# A helical minibinder for a GNAT family acetyltransferase

The target is a GNAT family acetyltransferase from Bacillota.

Target sequence: MNLILLRPAIEHKEMIVDMMLEWSASRERIVPAAIRFHDYLDYDAYLEHFHFEIEGPLPEGKVRSTTFFAYDVDRKRMVGAINIRHELNAELLHSGGHIGDGIRPSERNKGYATQMIGLALDFCRERGIRSVLMTCDASNKASARTIQKNGGIFHSDFINEIDVLEERYWIELV

Starting binder sequence: HSTPGERARNARIAKALTALLEVLAEDLAEMRSNGVPEDSGEFQQVFKLYERRAARLEAIKAA

Modelled complex:
């Protein structure tokens, strides 16, 4: 498995839109939120959103972040996406944390999530982020195991705003 | 006149948009039940996306 993280660009249009069409048709709430609430069928506008996450107009109350798409080099296939917040505000410290991630429905349970998070932690190290917060639903044992495989240590749990039990994990990068 | 390839592509997009609109409608309903004002920025962002997707779906059906 040869996975890399790519900044979305013009040359990725076909593969990204293919992934997003598959995910939309699954009737799931697509994750991370950074790829969900923007019109991928207007691809130029979609790309501008990802540039503005880093440096450009930013909605009030939002923090800077970077979105990558996960690409399997050997299979020539986009398999997922990951959004990395550069800092936490009070909301993200409570729920959401530094990293929101997802794997397209057809590519799950193949080890991609573990590797994608590992690559995202390299990005965090390069930015000087020493402690990374991740949250997941307590019932989502696969996500919890993926976080733990990347060095996540259980910290606390909480009931979120839709009455679902979530867990917080911290990953120490030094 | 559309080609068979174009019709297949449009059918795939229409299926994806139909599913996406259902999920966005659930998002909007959840926001309403949680007391999020319809004139708030967060509600309007989702609502405008819903409207844009719905218009695109109607355009595909009309073709």
């Amino acid at each position: 498995m040869n996975l890399i993280l790519l900044r979305p660009a013009i040359e990725h249009k076909e593969m990204i839109v293919d992934m997003m069409l598959e995910w939309s048709a699954s009737r799931e709430r697509i994750v991370p939120a950074a790829i969900r609430f923007h019109d991928y069928l207007d691809y130029d506008a979609y790309l501008e959103h990802f540039h503005f996450e880093i440096e450009g107009p930013l909605p009030e109350g939002k923090v800077r972040s970077t979105t990558f798409f996960a690409y399997d080099v050997d299979r020539k296939r986009m398999v997922g996406a990951i959004n990395i917040r550069h800092e936490l505000n009070a909301e993200l410290l409570h729920s959401g944390g530094h990293i929101g991630d997802g794997i397209r429905p057809s590519e799950r349970n193949k080890g991609y999530a573990t590797q994608m998070i590992g690559l995202a932690l390299d990005f965090c190290r390069e930015r000087g982020i020493r402690s990374v917060l991740m949250t997941c639903d307590a019932s989502n044992k696969a996500s919890a195991r993926t976080i733990q495989k990347n060095g996540g240590i259980f910290h606390s749990d909480f009931i979120n705003e839709i009455d679902v039990l979530e867990e917080r994990y911290w990953i120490e990068l030094v | 006149h559309s080609t068979p390839g174009e019709r297949a592509r449009n059918a795939r997009i229409a299926k994806a948009l139909t599913a996406l609109l259902e999920v966005l409608a659930e998002d909007l309903a959840e926001m309403r039940s949680n007391g999020v004002p319809e004139d708030s920025g967060e509600f309007q962002q989702v609502f405008k996306l819903y409207e844009r997707r719905a218009a695109r779906l109607e355009a595909i059906k009309a073709a």

All structures and outcomes here are computed predictions, with nothing measured at the bench.

## The charged contacts of helix 1

The first candidate carries p.Asp27Gly in binder helix 1, and predicted binding is far weaker than for the starting design, which remains the incumbent. Binder Asp27 forms salt bridges with target Arg29 and Arg36; with glycine, the binder cannot be placed reliably. Removing the side chain beside these arginines probably matters, and glycine may also loosen the helix.

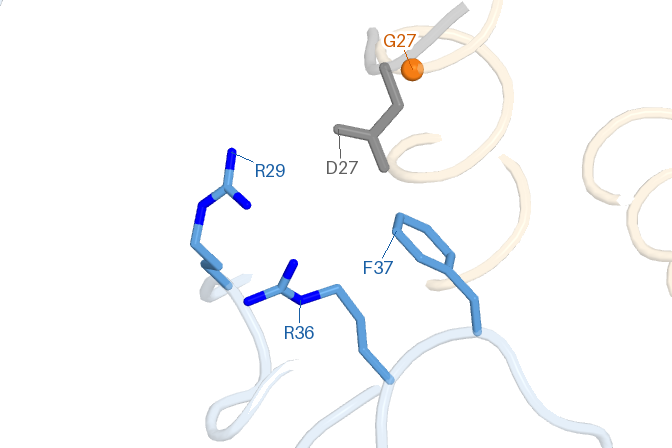
The p.Asp27Gly edit, with the old side chain in gray, the new residue in orange, and target Arg29, Arg36 and Phe37 in blue. In every panel, a dashed line is a polar contact in that particular model; the description keeps to bonds found in a majority of the models.

With p.Arg12Thr, earlier in the same helix, predicted binding is much weaker. Binder Arg12 makes a salt bridge to target Asp18, hydrogen bonds to its backbone and rests against target Leu21, although it lies near the like charge of target Arg104. The candidate has no dependable binding position, plausibly because short, neutral threonine cannot reproduce that attachment.

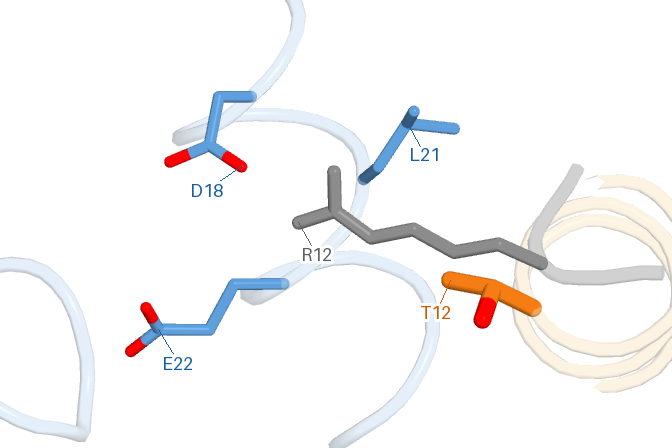
The p.Arg12Thr edit beside target Asp18, Leu21 and Glu22.

The edit p.Arg12Lys also makes predicted binding far weaker. Lysine keeps the positive charge, yet the arrangement of the complex is again uncertain. This suggests that the site needs arginine's flat guanidinium group, which can donate hydrogen bonds to both the side chain and the backbone of target Asp18.

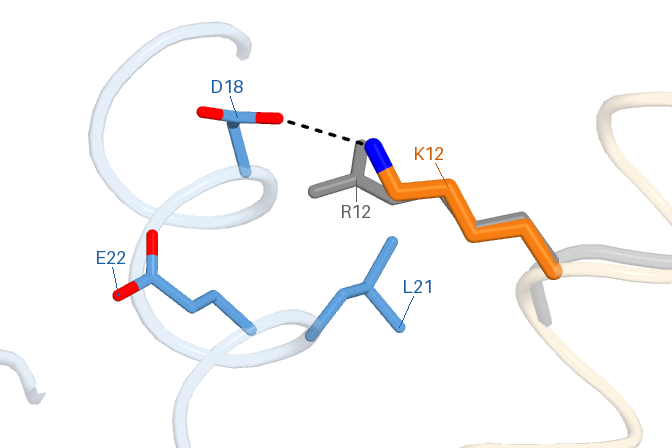
The p.Arg12Lys edit with target Asp18, Leu21 and Glu22.

## Around the target's Phe37 to Leu41 loop

In binder helix 2, p.Arg53Lys gives stronger predicted binding and is carried forward. Binder Arg53 forms a salt bridge with target Asp39, hydrogen bonds to the backbone of target His38 and leans on target Tyr40. Lys53 gives up the latter contacts, keeping the salt bridge and packing against Asp39 itself. A less bulky tip may fit this loop more comfortably.

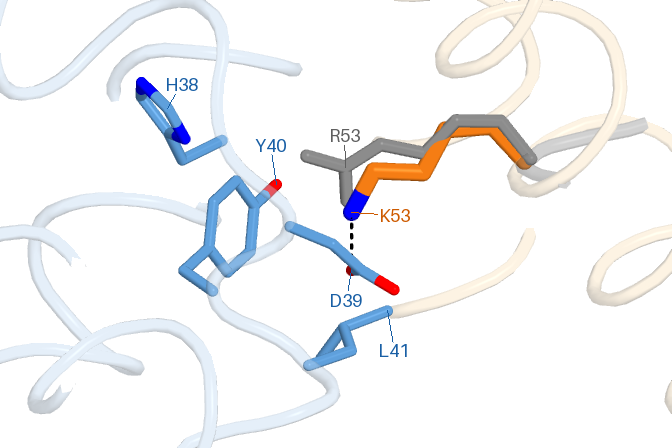
The p.Arg53Lys edit alongside target His38, Asp39, Tyr40 and Leu41.

One position back, p.Arg52Tyr leaves predicted binding far weaker than the incumbent's. Binder Arg52 now both touches target Asp39 and forms a salt bridge with it, whereas tyrosine only touches it. Elsewhere, binder Val23, Leu24 and Asp27 lose their respective contacts with target Arg29, Phe37 and Arg36. New packing of binder Ala16 on target Ala25 and binder Gln45 on target Phe37 apparently does not compensate.

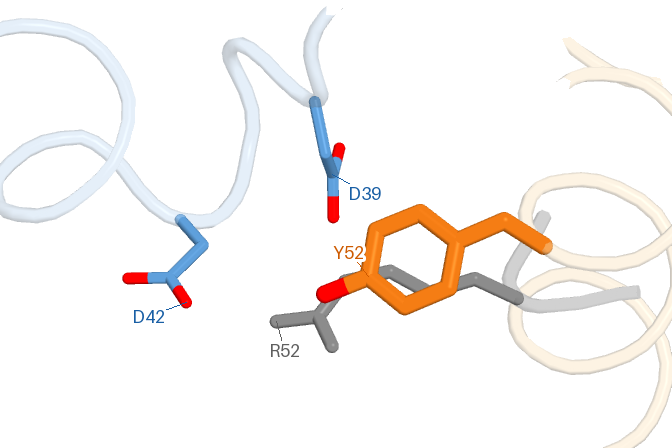
The p.Arg52Tyr edit near target Asp39 and Asp42.

The next candidate has p.Leu20Thr in helix 1, and its predicted binding is much weaker. Binder Leu20 only grazes target Ser24 and Tyr40, and threonine stays in faint contact with Ser24 alone. Binder Val23, Leu24 and Asp27 lose the same contacts as in the previous candidate. Threonine branches close to the backbone and is less suited to helices, so the effect may be indirect.

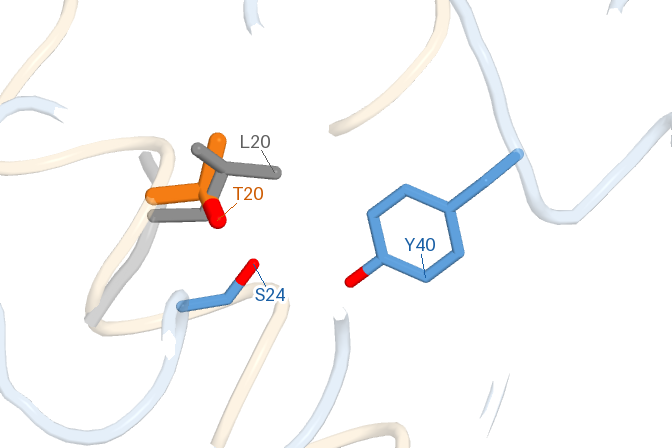
The p.Leu20Thr edit with target Ser24 and Tyr40.

Back in helix 2, p.Arg52His yields weaker predicted binding. Histidine still lies against target Asp39, but a hydrogen bond replaces the salt bridge of binder Arg52. A shorter, mostly neutral side chain is probably only a partial substitute opposite this carboxylate.

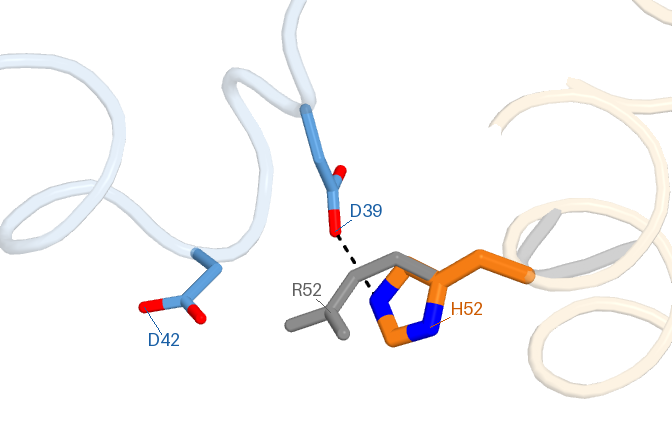
The p.Arg52His edit beside target Asp39 and Asp42.

For p.Arg52Met, predicted binding is likewise weaker. Methionine preserves packing against target Asp39 but cannot pair with its charge. The gains and losses seen elsewhere with tyrosine recur, and binder Arg56 adds packing on target Asp39. The lost salt bridge is a likely cost, perhaps softened because flexible methionine is easier to accommodate than tyrosine.

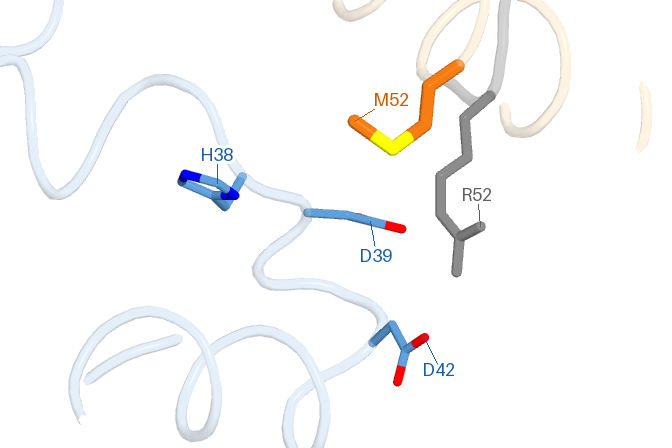
The p.Arg52Met edit with target His38, Asp39 and Asp42.

A turn earlier in helix 2, p.Leu49Arg makes predicted binding far weaker. Binder Leu49 sits against target Phe37 and Asp39, and no trustworthy complex emerges with arginine. Although a positive charge might seem suited to the aspartate, compact hydrophobic packing against the aromatic ring appears more important here.

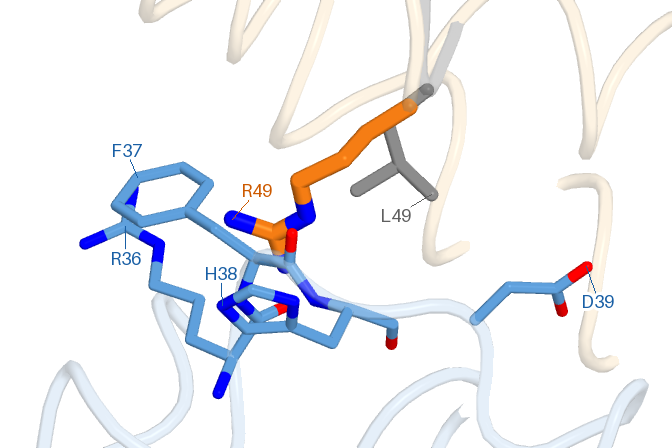
The p.Leu49Arg candidate laid onto the earlier design's pose, with target Arg36, Phe37, His38 and Asp39.

When helix 2 takes p.Gln45Gly, predicted binding is much weaker. Binder Gln45 hydrogen bonds to target His38, while the glycine candidate has no well-defined placement. Both the missing side chain and glycine's tendency to destabilize helices could contribute, and this edit cannot separate them.

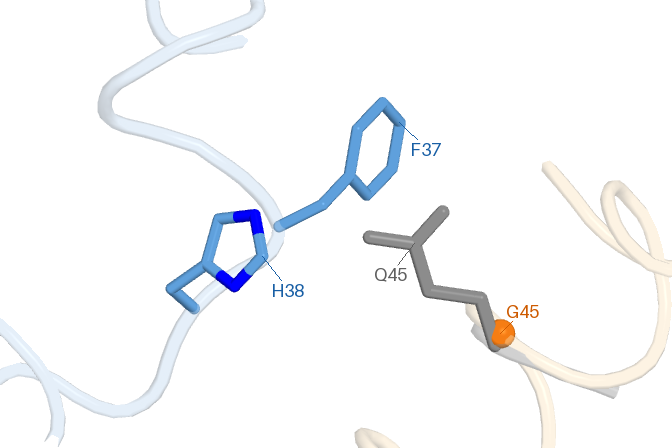
The p.Gln45Gly edit near target Phe37 and His38.

## Salt bridges on both helices

In helix 1, p.Glu30Asp leaves predicted binding about the same, so the incumbent keeps glutamate. Binder Glu30 pairs with target Arg29 and touches target Ile162. The shorter aspartate retains only the salt bridge, while binder Glu26 gains another to target Arg29. Either acid seems able to serve this basic patch.

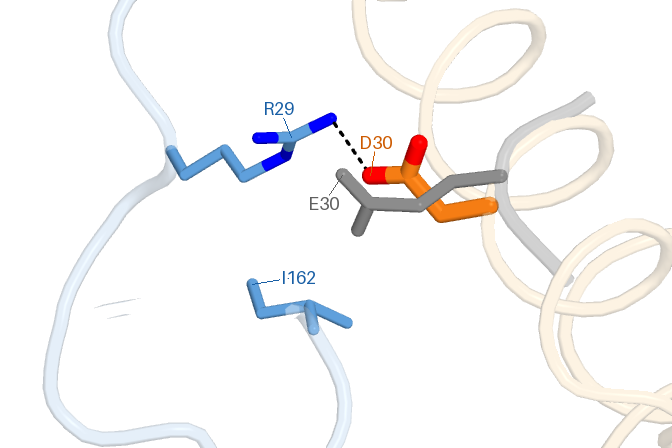
The p.Glu30Asp edit with target Arg29 and Ile162.

The helix 2 edit p.Arg52Glu results in far weaker predicted binding. It puts a negative charge where binder Arg52 pairs with target Asp39, and the candidate cannot be positioned with confidence. Repulsion is a reasonable inference, consistent with the weaker predictions for tyrosine, histidine and methionine, which all give up that salt bridge.

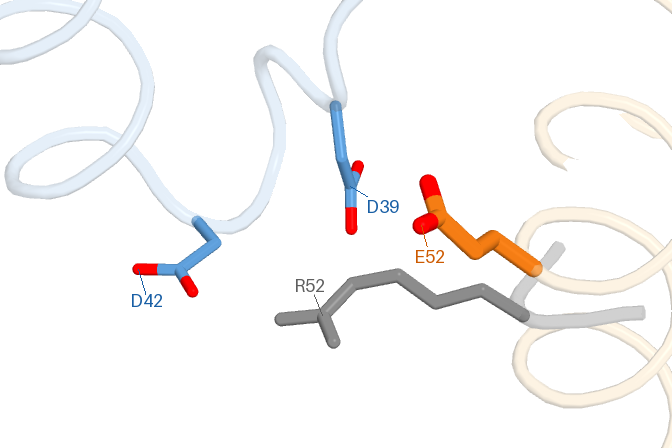
The p.Arg52Glu edit alongside target Asp39 and Asp42.

With p.Glu22Phe in helix 1, predicted binding is much weaker. Binder Glu22 lies along target Arg27 and forms a salt bridge with it; the phenylalanine complex is too uncertain to read. A bulky hydrophobic ring may be unwelcome at this polar site, so the result need not mean that the salt bridge is essential.

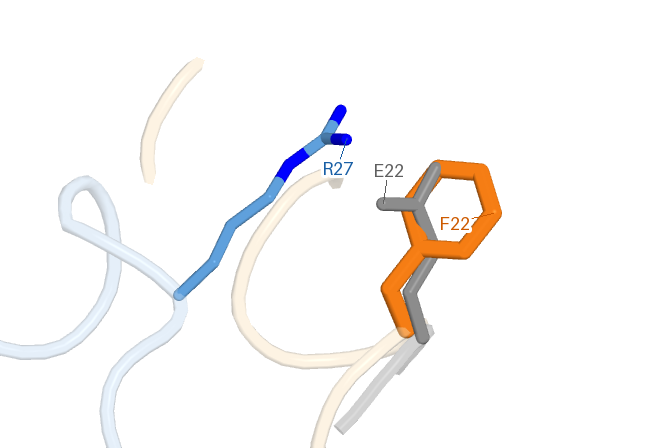
The p.Glu22Phe edit beside target Arg27.

Lengthening an acid in helix 1 through p.Asp27Glu makes predicted binding stronger, and this candidate becomes the incumbent. Binder Glu27 keeps the salt bridges to target Arg29 and Arg36. Binder Ile13, Ala16 and Leu20 gain packing on target Leu41, Ala25 and Ser24, respectively, and binder Arg12 is no longer close to target Arg104. Meanwhile, binder Val23 and Leu24 lose touch with target Arg29 and Phe37. The extra reach may let the helix settle differently.

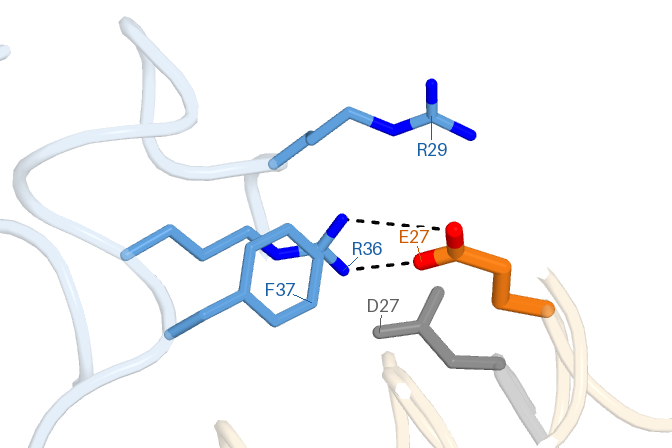
The p.Asp27Glu edit with target Arg29, Arg36 and Phe37.

## The contacts at target Ile162 and Asp39

Further along helix 1, p.Asn34Leu brings stronger predicted binding and joins the incumbent. Both side chains contact target Ile162, but leucine offers it a hydrophobic partner and also favors helices, either of which could help. Binder Val23 regains target Arg29, and binder Glu27 meets target Phe37. In exchange, the recent packing gains of binder Ile13 and Leu20 disappear, binder Arg52 loses a hydrogen bond to the backbone of target Phe37, and binder Arg12 again approaches target Arg104.

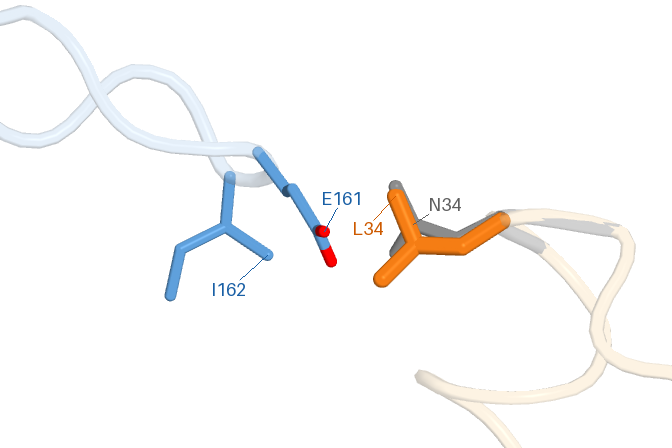
The p.Asn34Leu edit, with the old binder laid onto the new pose beside target Glu161 and Ile162.

In helix 2, p.Lys53Gln makes predicted binding stronger again, and it too is kept. Binder Lys53 offers target Asp39 packing and a salt bridge, which glutamine replaces with a hydrogen bond. Those contacts alone do not explain the gain. Since binder Arg52 and Arg56 already face the same aspartate, a neutral donor may ease crowding of positive charges.

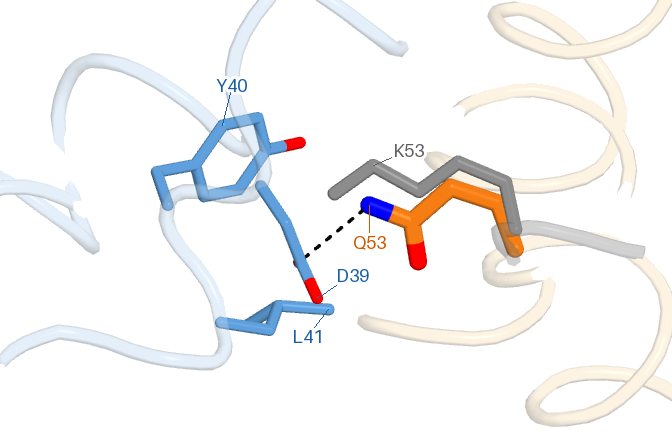
The p.Lys53Gln edit near target Asp39, Tyr40 and Leu41.

## The middle of helix 1

Restoring aspartate with p.Glu27Asp leaves predicted binding essentially unchanged, and the incumbent stays. At this stage binder Glu27 rests against target Arg29 and Phe37 without salt bridges. Aspartate pairs with target Arg29 and Arg36 and still touches Phe37, while binder Gln45 trades packing on that phenylalanine for a hydrogen bond to its backbone. Glutamate's earlier advantage thus seems to depend on the surrounding sequence.

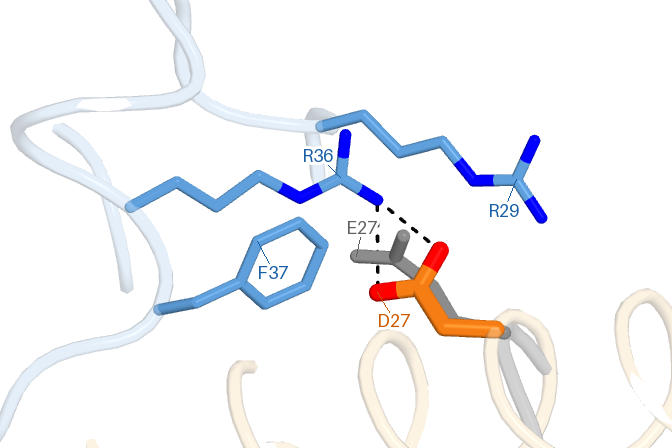
The p.Glu27Asp edit alongside target Arg29, Arg36 and Phe37.

The candidate with p.Glu22Ala shows no clear change in predicted binding and is not carried forward. Alanine loses the salt bridge of binder Glu22 and scarcely reaches target Arg27. That pairing appears dispensable in this incumbent, which points to the ring as the likelier problem with phenylalanine, although that edit has a different background.

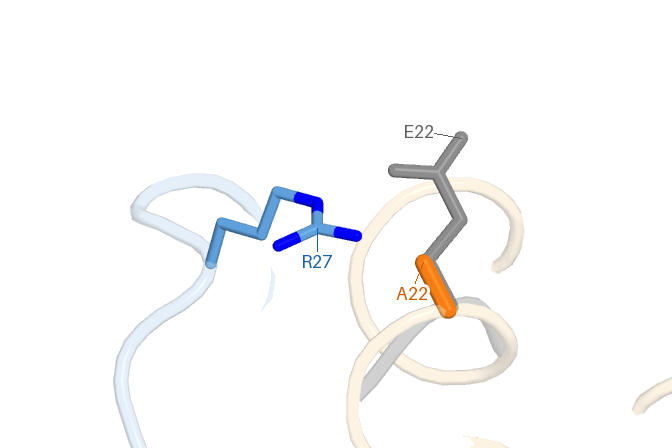
The p.Glu22Ala edit with target Arg27.

With p.Leu20Gln, predicted binding is about level with the incumbent's, so leucine stays. Like binder Leu20, glutamine only brushes target Ser24 and Tyr40, and it adds a faint contact with target Arg36. Polarity itself therefore seems acceptable, supporting the idea that threonine's short, branched shape is what this helical position tolerates poorly.

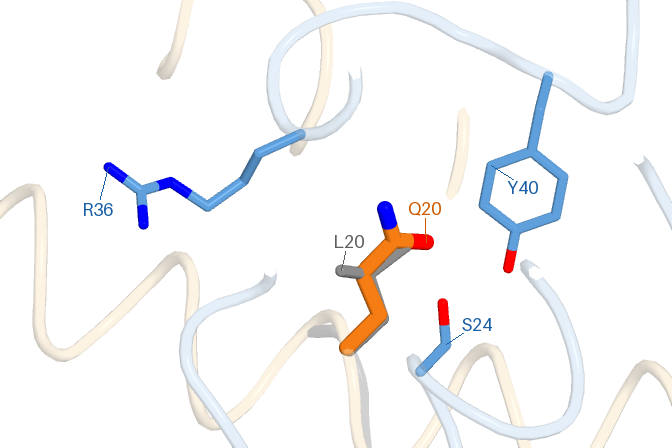
The p.Leu20Gln edit near target Ser24, Arg36 and Tyr40.

## The whole interface

The best design overall combines p.Asp27Glu, p.Asn34Leu and p.Arg53Gln, the last reached by way of lysine. Its predicted binding is far stronger than that of the starting design, and its interface is modelled with confidence.

Final binder sequence: HSTPGERARNARIAKALTALLEVLAEELAEMRSLGVPEDSGEFQQVFKLYERQAARLEAIKAA

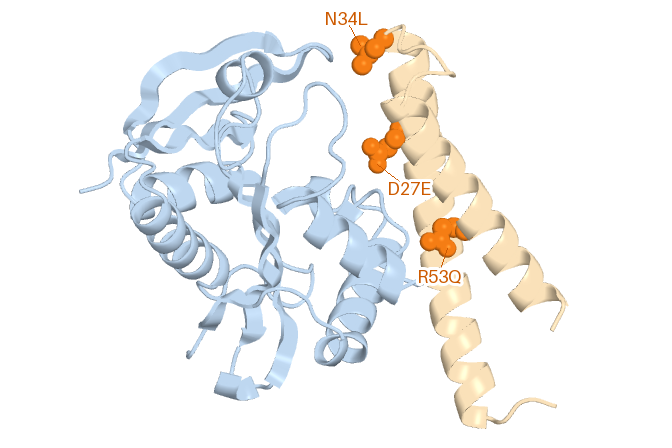
The whole final complex, with the target in pale blue, the binder in pale orange and side chains that differ from the start as orange spheres.

On binder helix 1, the predictions favor arginine at position 12 against target Asp18, an acid of either length at positions 27 and 30 near target Arg29, and leucine at position 34 against target Ile162. Binder position 20 accepts leucine or glutamine, and position 22 glutamate or alanine, all of which suit a helix.

On binder helix 2, they favor Gln45 as a hydrogen bond partner for target His38 and hydrophobic Leu49 against target Phe37. Target Asp39 is best served by the positive charge of binder Arg52 together with neutral, polar Gln53. Binder Arg56 also pairs with that aspartate, but no edit tests its contribution.

The predictions argue against glycine at binder positions 27 and 45, threonine at 20, phenylalanine at 22 and arginine at 49. They also disfavor every replacement tried for binder Arg12 and Arg52, including the lysine that preserves the charge at position 12.